Sequence variants of a minibinder against an RsbRD N-terminal domain protein

The surface covered by the binder was built from target helices and an adjoining loop, and it mixed aromatic and aliphatic side chains with charged and polar ones. It belonged to the RsbT co-antagonist protein RsbRD N-terminal domain-containing protein of an Acidobacteriota bacterium.

Target sequence: MDMNTVIGVVERNAGKLAERWLERLHKEAGMEDYAREPAPFLLDHVRDAYQEIGTYLDQPRHQVIAEHFRATGMRRRERGLPLAEVIRAVQLARTVLWQYVIEQGIFDSTVNLYQALNLYRQIVTFFDQAVLYAVEGYFETASGEP

Starting binder, 72 residues: SILDLSGMYPDELAIFLKAFAKALERLARERGSPELVRMARRIQEDLERVGNDDEALREIGRAFARVVEALQ

Predicted complex (target, then binder):
Amino acid sequence: MDMNTVIGVVERNAGKLAERWLERLHKEAGMEDYAREPAPFLLDHVRDAYQEIGTYLDQPRHQVIAEHFRATGMRRRERGLPLAEVIRAVQLARTVLWQYVIEQGIFDSTVNLYQALNLYRQIVTFFDQAVLYAVEGYFETASGEP
Amino acid sequence: SILDLSGMYPDELAIFLKAFAKALERLARERGSPELVRMARRIQEDLERVGNDDEALREIGRAFARVVEALQ
């Protein structure tokens, strides 16, 4: 299964990935405040990210994506969620995605280390940007402020 | 360089290395290379032994990267 096909499978199964993320979040030590939030509130934001993952991986610095994650950070701050838990939740979303991609058998038909590493680098790049944008929104501090 | 795995969390790295070592073993059997089969199986055994130990996974990953580069 090639990279574009795996991305399409992720997007079509964004709800399943979001549910896996919620399961991981409830098992993760130190996530107690986050885990008490209503499931619909938590799932909507993660599901949307997975549903658009192909676009996000291709253009991780896109302004619409930046605004989305800044707003997410702001809303989490408004709920009183600790920043460490907000960051951990994004990290969990990355790990859930990576495990799902591996499970889809990107290696089953051919060995292509470069394809797998390229996809992983795109995943890391996107989630690193998402964390930065969420932190910016959490503190309501623009990137241009000294 | 090509196999810069520095950004992976230990559980991500373990999942990746296990999946790729299995793929390497399959490729080695298709090519008829008993040496590569043994190397791929040795890596899989080592990965099961170390679990999510970050330092041990990094050591295995570096050895694995050298094998992959030799195949190119």

The binder's first helix ran across this surface. Near its beginning, Asp11 and Glu12 paired with the target's Arg24 and Arg94, respectively. Further along, Ile15, Phe16, Ala19, Phe20 and Ala23 covered a largely hydrophobic stretch that included the target's Trp98, Ile102, Phe107, Leu113 and Leu117. The binder's N-terminal loop and third helix added contacts alongside.

All structures and outcomes here were predicted by computer, and none was measured in a laboratory. Each design was compared with its parent, the best design up to that point.

1. The binder was altered by Met8Arg+Gln72Phe, and its predicted grip on the target loosened. In the parent, Met8 in the N-terminal loop lay against the target's Trp98 and Tyr120, while the C-terminal Gln72 had no lasting partner. The variant could not be placed reliably on the target. A charge may have been unwelcome beside those aromatic rings, but neither mutation was tested alone.

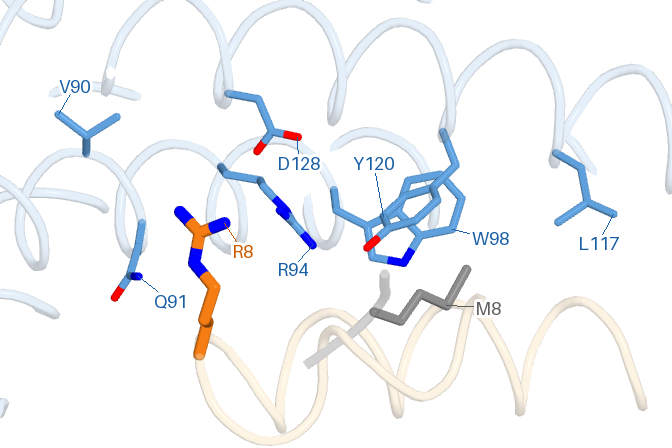
Met8Arg overlaid on the parent's pose, with the old side chain in gray, the new one in orange and target residues, including Arg94, Trp98 and Tyr120, in blue. Here and below, any dashes link polar atoms that lie close in one sampled model; the text follows the consensus of the predictions, so the two can differ.

2. For Ala23Phe, predicted binding was higher. Ala23, in the first helix, had touched the target's Phe107. The phenylalanine kept that contact and extended along the target loop to Asp108, Ser109 and Thr110, although binder Phe20 lost touch with target Val111. The ring probably covered surface that a methyl group could not reach. This design became the parent.

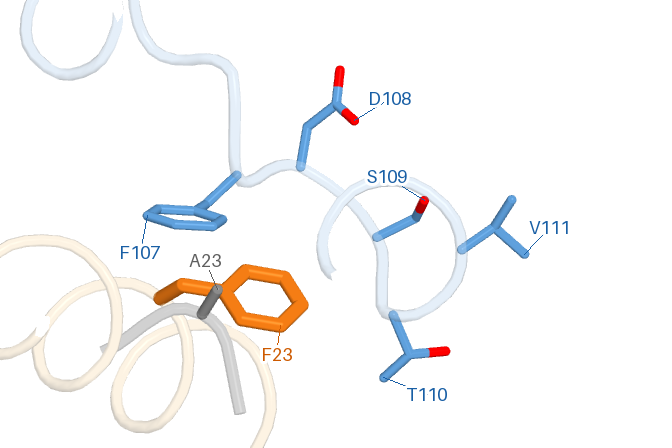
Ala23Phe beside the target's Phe107, Asp108, Ser109 and Thr110.

3. In the Ile2Asp variant, the modelled interaction was preserved. Ile2, in the N-terminal loop, had no persistent contact in this parent, and the aspartate only grazed the target's Tyr114. Binder Leu5 gained a contact with target Leu117 while binder Met8 lost one with Trp98, shifts that may have offset each other. The mutation was not kept.

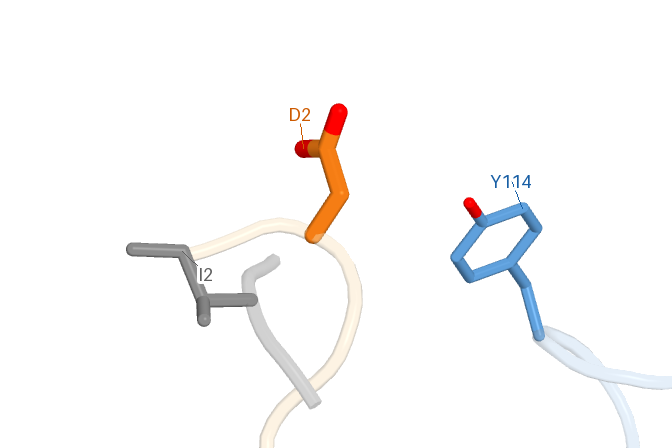
Ile2Asp near the target's Tyr114.

4. With Ile15Asn+Phe20Glu, the computed grip loosened. Both positions lay in the first helix, where Ile15 had rested against the target's Gln99 and Ile102, and Phe20 against Phe107 and Leu113. No dependable bound structure emerged. Polar groups are costly to bury against hydrocarbon, which could explain the loss at either position.

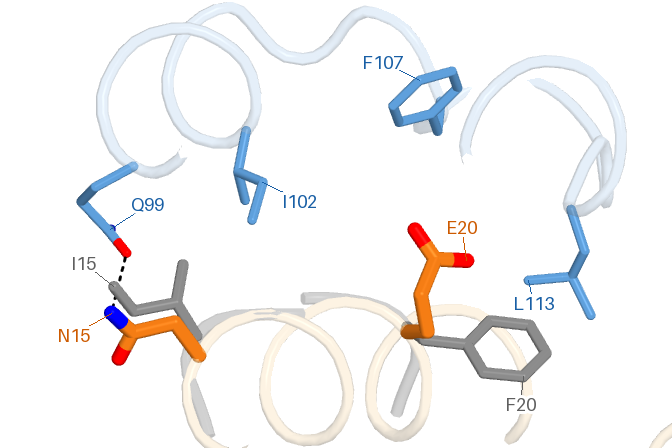
Ile15Asn+Phe20Glu with the target's Gln99, Ile102, Phe107 and Leu113.

5. For Val68Met, predicted binding held steady. Val68, in the third helix, had only brushed the target's Leu113, and the longer methionine settled against it more fully. Closer contact brought no clear benefit, so valine stayed.

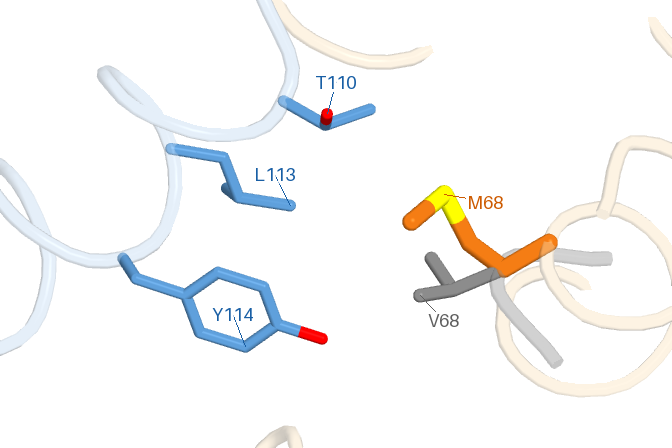
Val68Met beside the target's Thr110, Leu113 and Tyr114.

6. In the Gln72His variant, the predicted interaction was preserved. Neither side chain at the binder's C-terminus engaged the target consistently, which probably explained the indifference. The parent was retained.

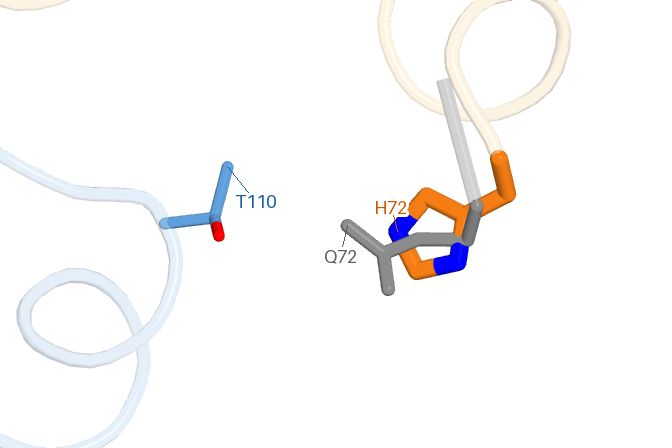
Gln72His with the target's Thr110.

7. The binder was altered by Leu3Met, and its modelled grip stayed much as it was. Both leucine and methionine reached from the N-terminal loop to the target's Leu113. One hydrophobic side chain of this size apparently served as well as the other, and leucine remained.

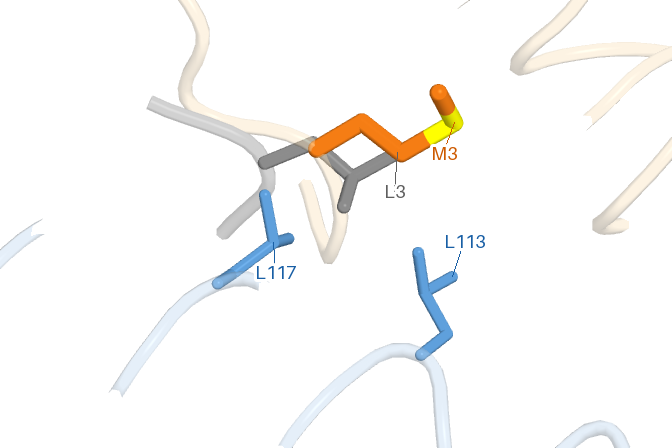
Leu3Met near the target's Leu113 and Leu117.

8. For Glu12Gln+Val68Ala, predicted binding was far lower. Glu12, in the first helix, had formed a salt bridge with the target's Arg94, hydrogen bonds with Thr95 and Tyr120, and a backbone hydrogen bond with Trp98. Binder Val68 had merely skimmed target Leu113. The variant's position on the target was uncertain. Glutamine has glutamate's shape without its charge, so loss of the salt bridge was a likely cause, though the paired mutation left this open.

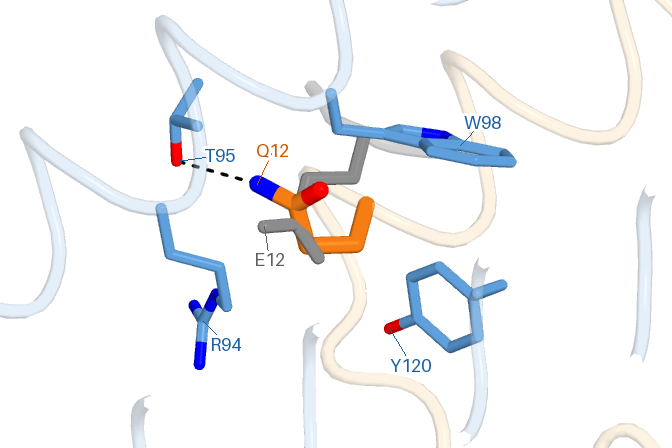
Glu12Gln among the target's Arg94, Thr95, Trp98 and Tyr120.

9. In the Glu12Trp+Phe20Leu variant, the computed interaction was greatly weakened, and no trustworthy complex was obtained. A bulky, neutral indole could hardly reproduce the glutamate's bonds around target Arg94. The leucine also removed a ring that had met the target's Phe107 and Leu113, and this design could not separate the two effects.

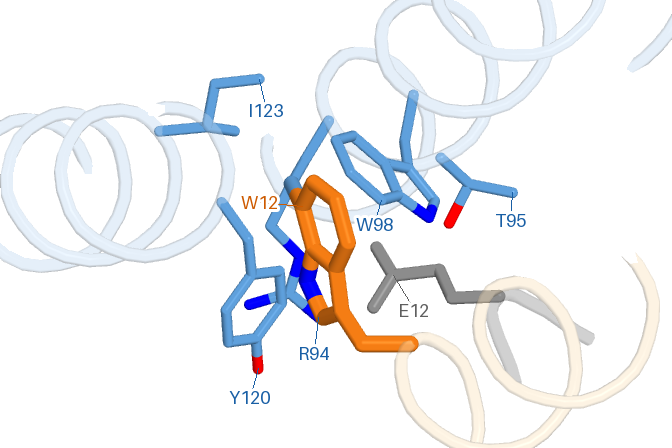
Glu12Trp with the target's Arg94, Thr95, Trp98, Tyr120 and Ile123.

10. With Glu12Thr, the predicted grip loosened sharply, leaving no well-defined binding mode. This single mutation showed that replacing binder Glu12 could be enough for a large loss. Threonine can form hydrogen bonds, but it is short and neutral, and it presumably could not hold the target's Arg94, Thr95 and Tyr120 as a carboxylate had.

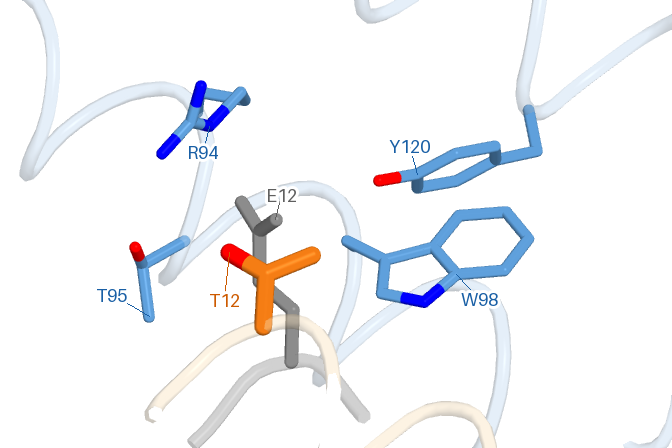
Glu12Thr among the target's Arg94, Thr95, Trp98 and Tyr120.

11. For Met8Phe+Glu12Lys, modelled binding was much lower, and the variant's contacts could not be assigned. Lysine put a positive charge where the binder had paired with the target's positive Arg94, suggesting repulsion. Exchanging flexible methionine for a rigid ring beside target Trp98 and Tyr120 had an unknown share in the result.

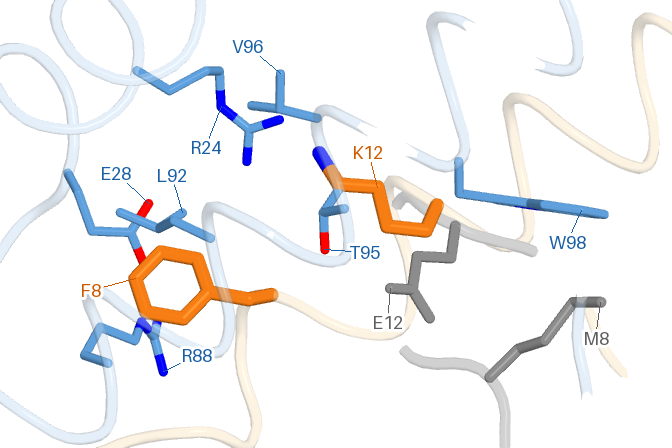
Met8Phe+Glu12Lys overlaid on the parent's pose, with target residues including Arg24, Thr95 and Trp98.

12. In the Tyr9Gln variant, the predicted interaction was preserved. Tyr9, in the loop before the first helix, had leaned on the target's Gln91 and Arg94 and hydrogen-bonded to Gln91. The glutamine instead made a backbone hydrogen bond with target Tyr120. Binder Ile15 also reached target Trp98, while binder Asp11 lost its salt bridge to target Arg24. Gains and losses seemed to balance, and tyrosine was retained.

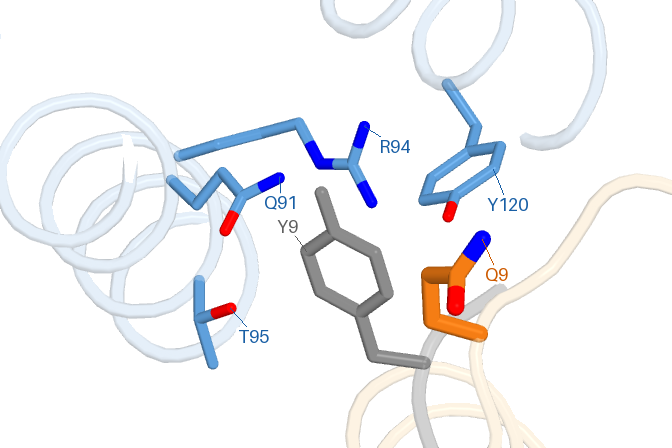
Tyr9Gln with the target's Gln91, Arg94, Thr95 and Tyr120.

13. The binder was altered by Asp4Val, and its computed grip was essentially unchanged. Asp4 had no stable partner, whereas valine lay against the target's Tyr120. However, its loop neighbour Leu3 let go of target Leu113, so the binder appeared to trade one hydrophobic contact for another. The mutation was not carried forward.

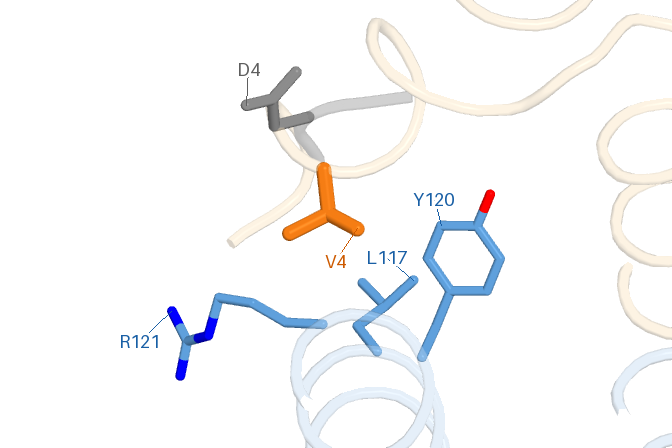
Asp4Val near the target's Leu117, Tyr120 and Arg121.

14. For Asp4Lys+Glu12Lys, predicted binding was far lower, with no reliable placement of the binder. Asp4 had made no regular contact in the parent, so charge reversal opposite the target's Arg94 was the more plausible cause. An added penalty from lysine in the loop could not be excluded.

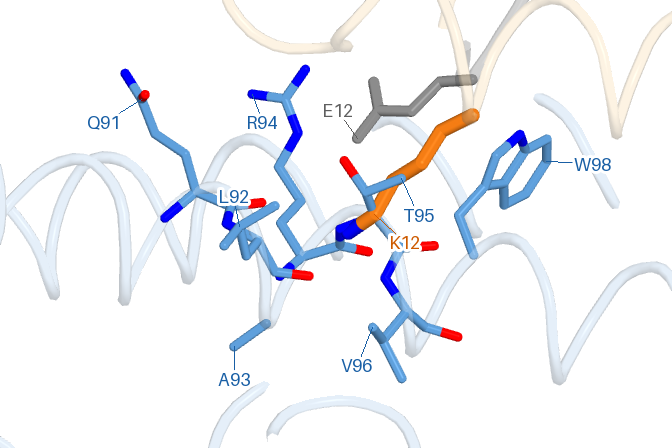
Glu12Lys overlaid on the parent's pose, with target residues including Gln91, Arg94, Thr95 and Trp98.

15. In the Asp11Glu+Phe20Leu variant, the modelled interaction was greatly strengthened. In the first helix, the longer Glu11 kept the salt bridge to target Arg24 and also reached Thr95. Leu20 still met the target's Leu113 but gave up Phe107. In the binder's loop, Leu5 and Met8 gained contact with target Leu117, and Tyr9 gained a backbone hydrogen bond with Tyr120. Extra reach at position 11, reduced bulk at position 20, or both may have improved the fit. Both mutations passed into the new parent.

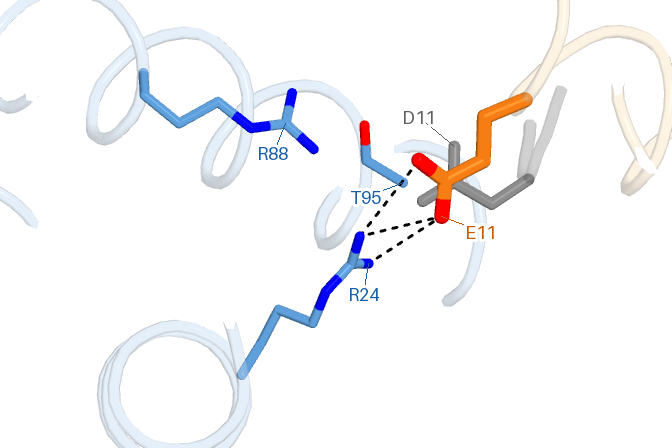
Asp11Glu with the target's Arg24, Arg88 and Thr95.

16. With Leu20Gly, the predicted grip tightened markedly. Leucine had sat against the target's Leu113, whereas glycine made only glancing contact with it and with Phe107. Other binder residues took over: Phe23 and the third helix's Phe64 now met target Leu113, and Leu3 met Leu117. Glycine usually costs a helix some stability, but here removing the side chain probably let the surrounding residues close around the target. This design became the parent.

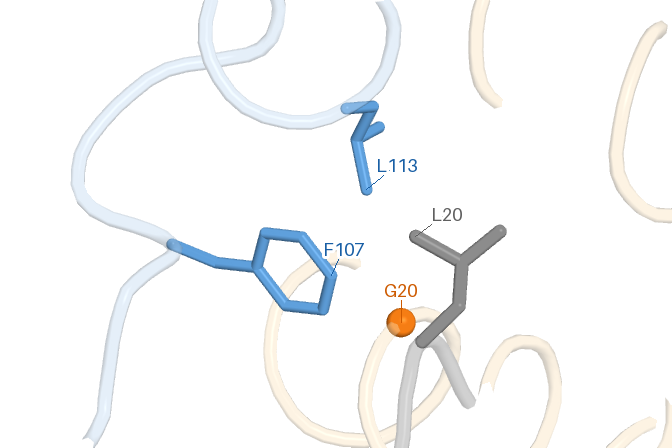
Leu20Gly beside the target's Phe107 and Leu113.

17. For Glu12Asp, computed binding was steady. The shorter acid kept the salt bridge to the target's Arg94 and the hydrogen bonds with Thr95, Trp98 and Tyr120, though it no longer nestled against Arg94 and Thr95. Binder Tyr9 also came to rest against target Asp128. Set beside the other replacements at position 12, this suggested that the carboxylate mattered more than the exact length. Glutamate was retained.

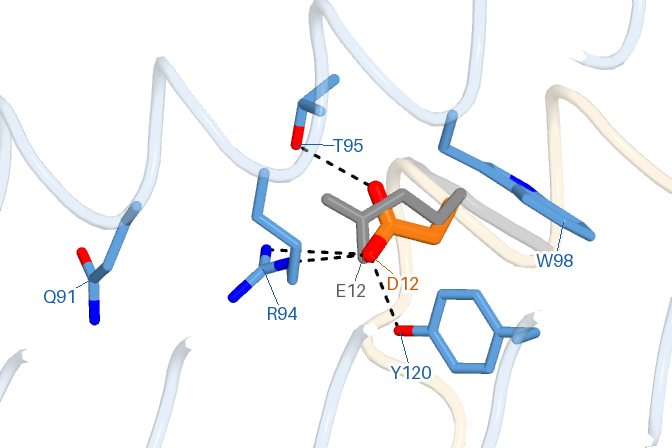
Glu12Asp among the target's Gln91, Arg94, Thr95, Trp98 and Tyr120.

The best design overall was design 16. It differed from the start by Asp11Glu+Phe20Gly+Ala23Phe and was predicted to bind far better, with a confidently modelled interface.

Final sequence: SILDLSGMYPEELAIFLKAGAKFLERLARERGSPELVRMARRIQEDLERVGNDDEALREIGRAFARVVEALQ

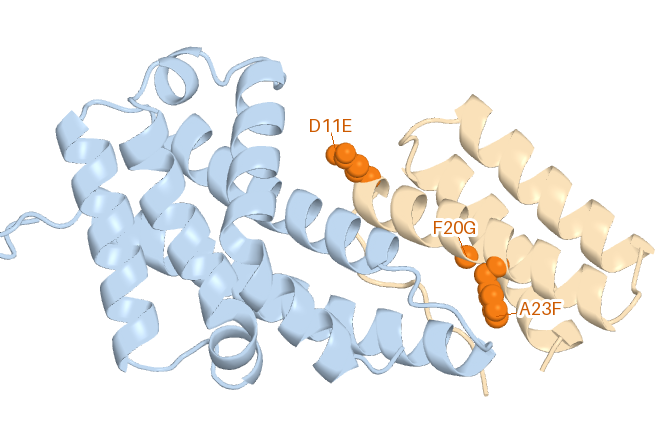
The whole final complex, with the target in pale blue, the binder in pale orange and the side chains that differ from the start as orange spheres.

The predictions favored an acid at binder position 12, either glutamate or aspartate, facing the target's Arg94, Thr95, Trp98 and Tyr120. Beside it, they favored Glu11 paired with target Arg24, although that mutation was only tested together with Phe20Leu. Hydrophobic side chains at binder positions 8, 15, 16 and 19 covered the target's Trp98, Ile102, Phe107 and Leu117. A large aromatic residue at position 23 suited the target loop, and glycine at position 20 appeared to leave room for binder Phe23 and Phe64 around target Leu113.

The single mutations tried at binder positions 2, 3, 4, 9, 68 and 72 made little predicted difference. The clearest thing to avoid was a neutral or positive residue at position 12. With less certainty, because those mutations came in pairs, the predictions also disfavored polar or charged side chains at positions 8, 15 and 20, where the binder faced the target's hydrophobic surface.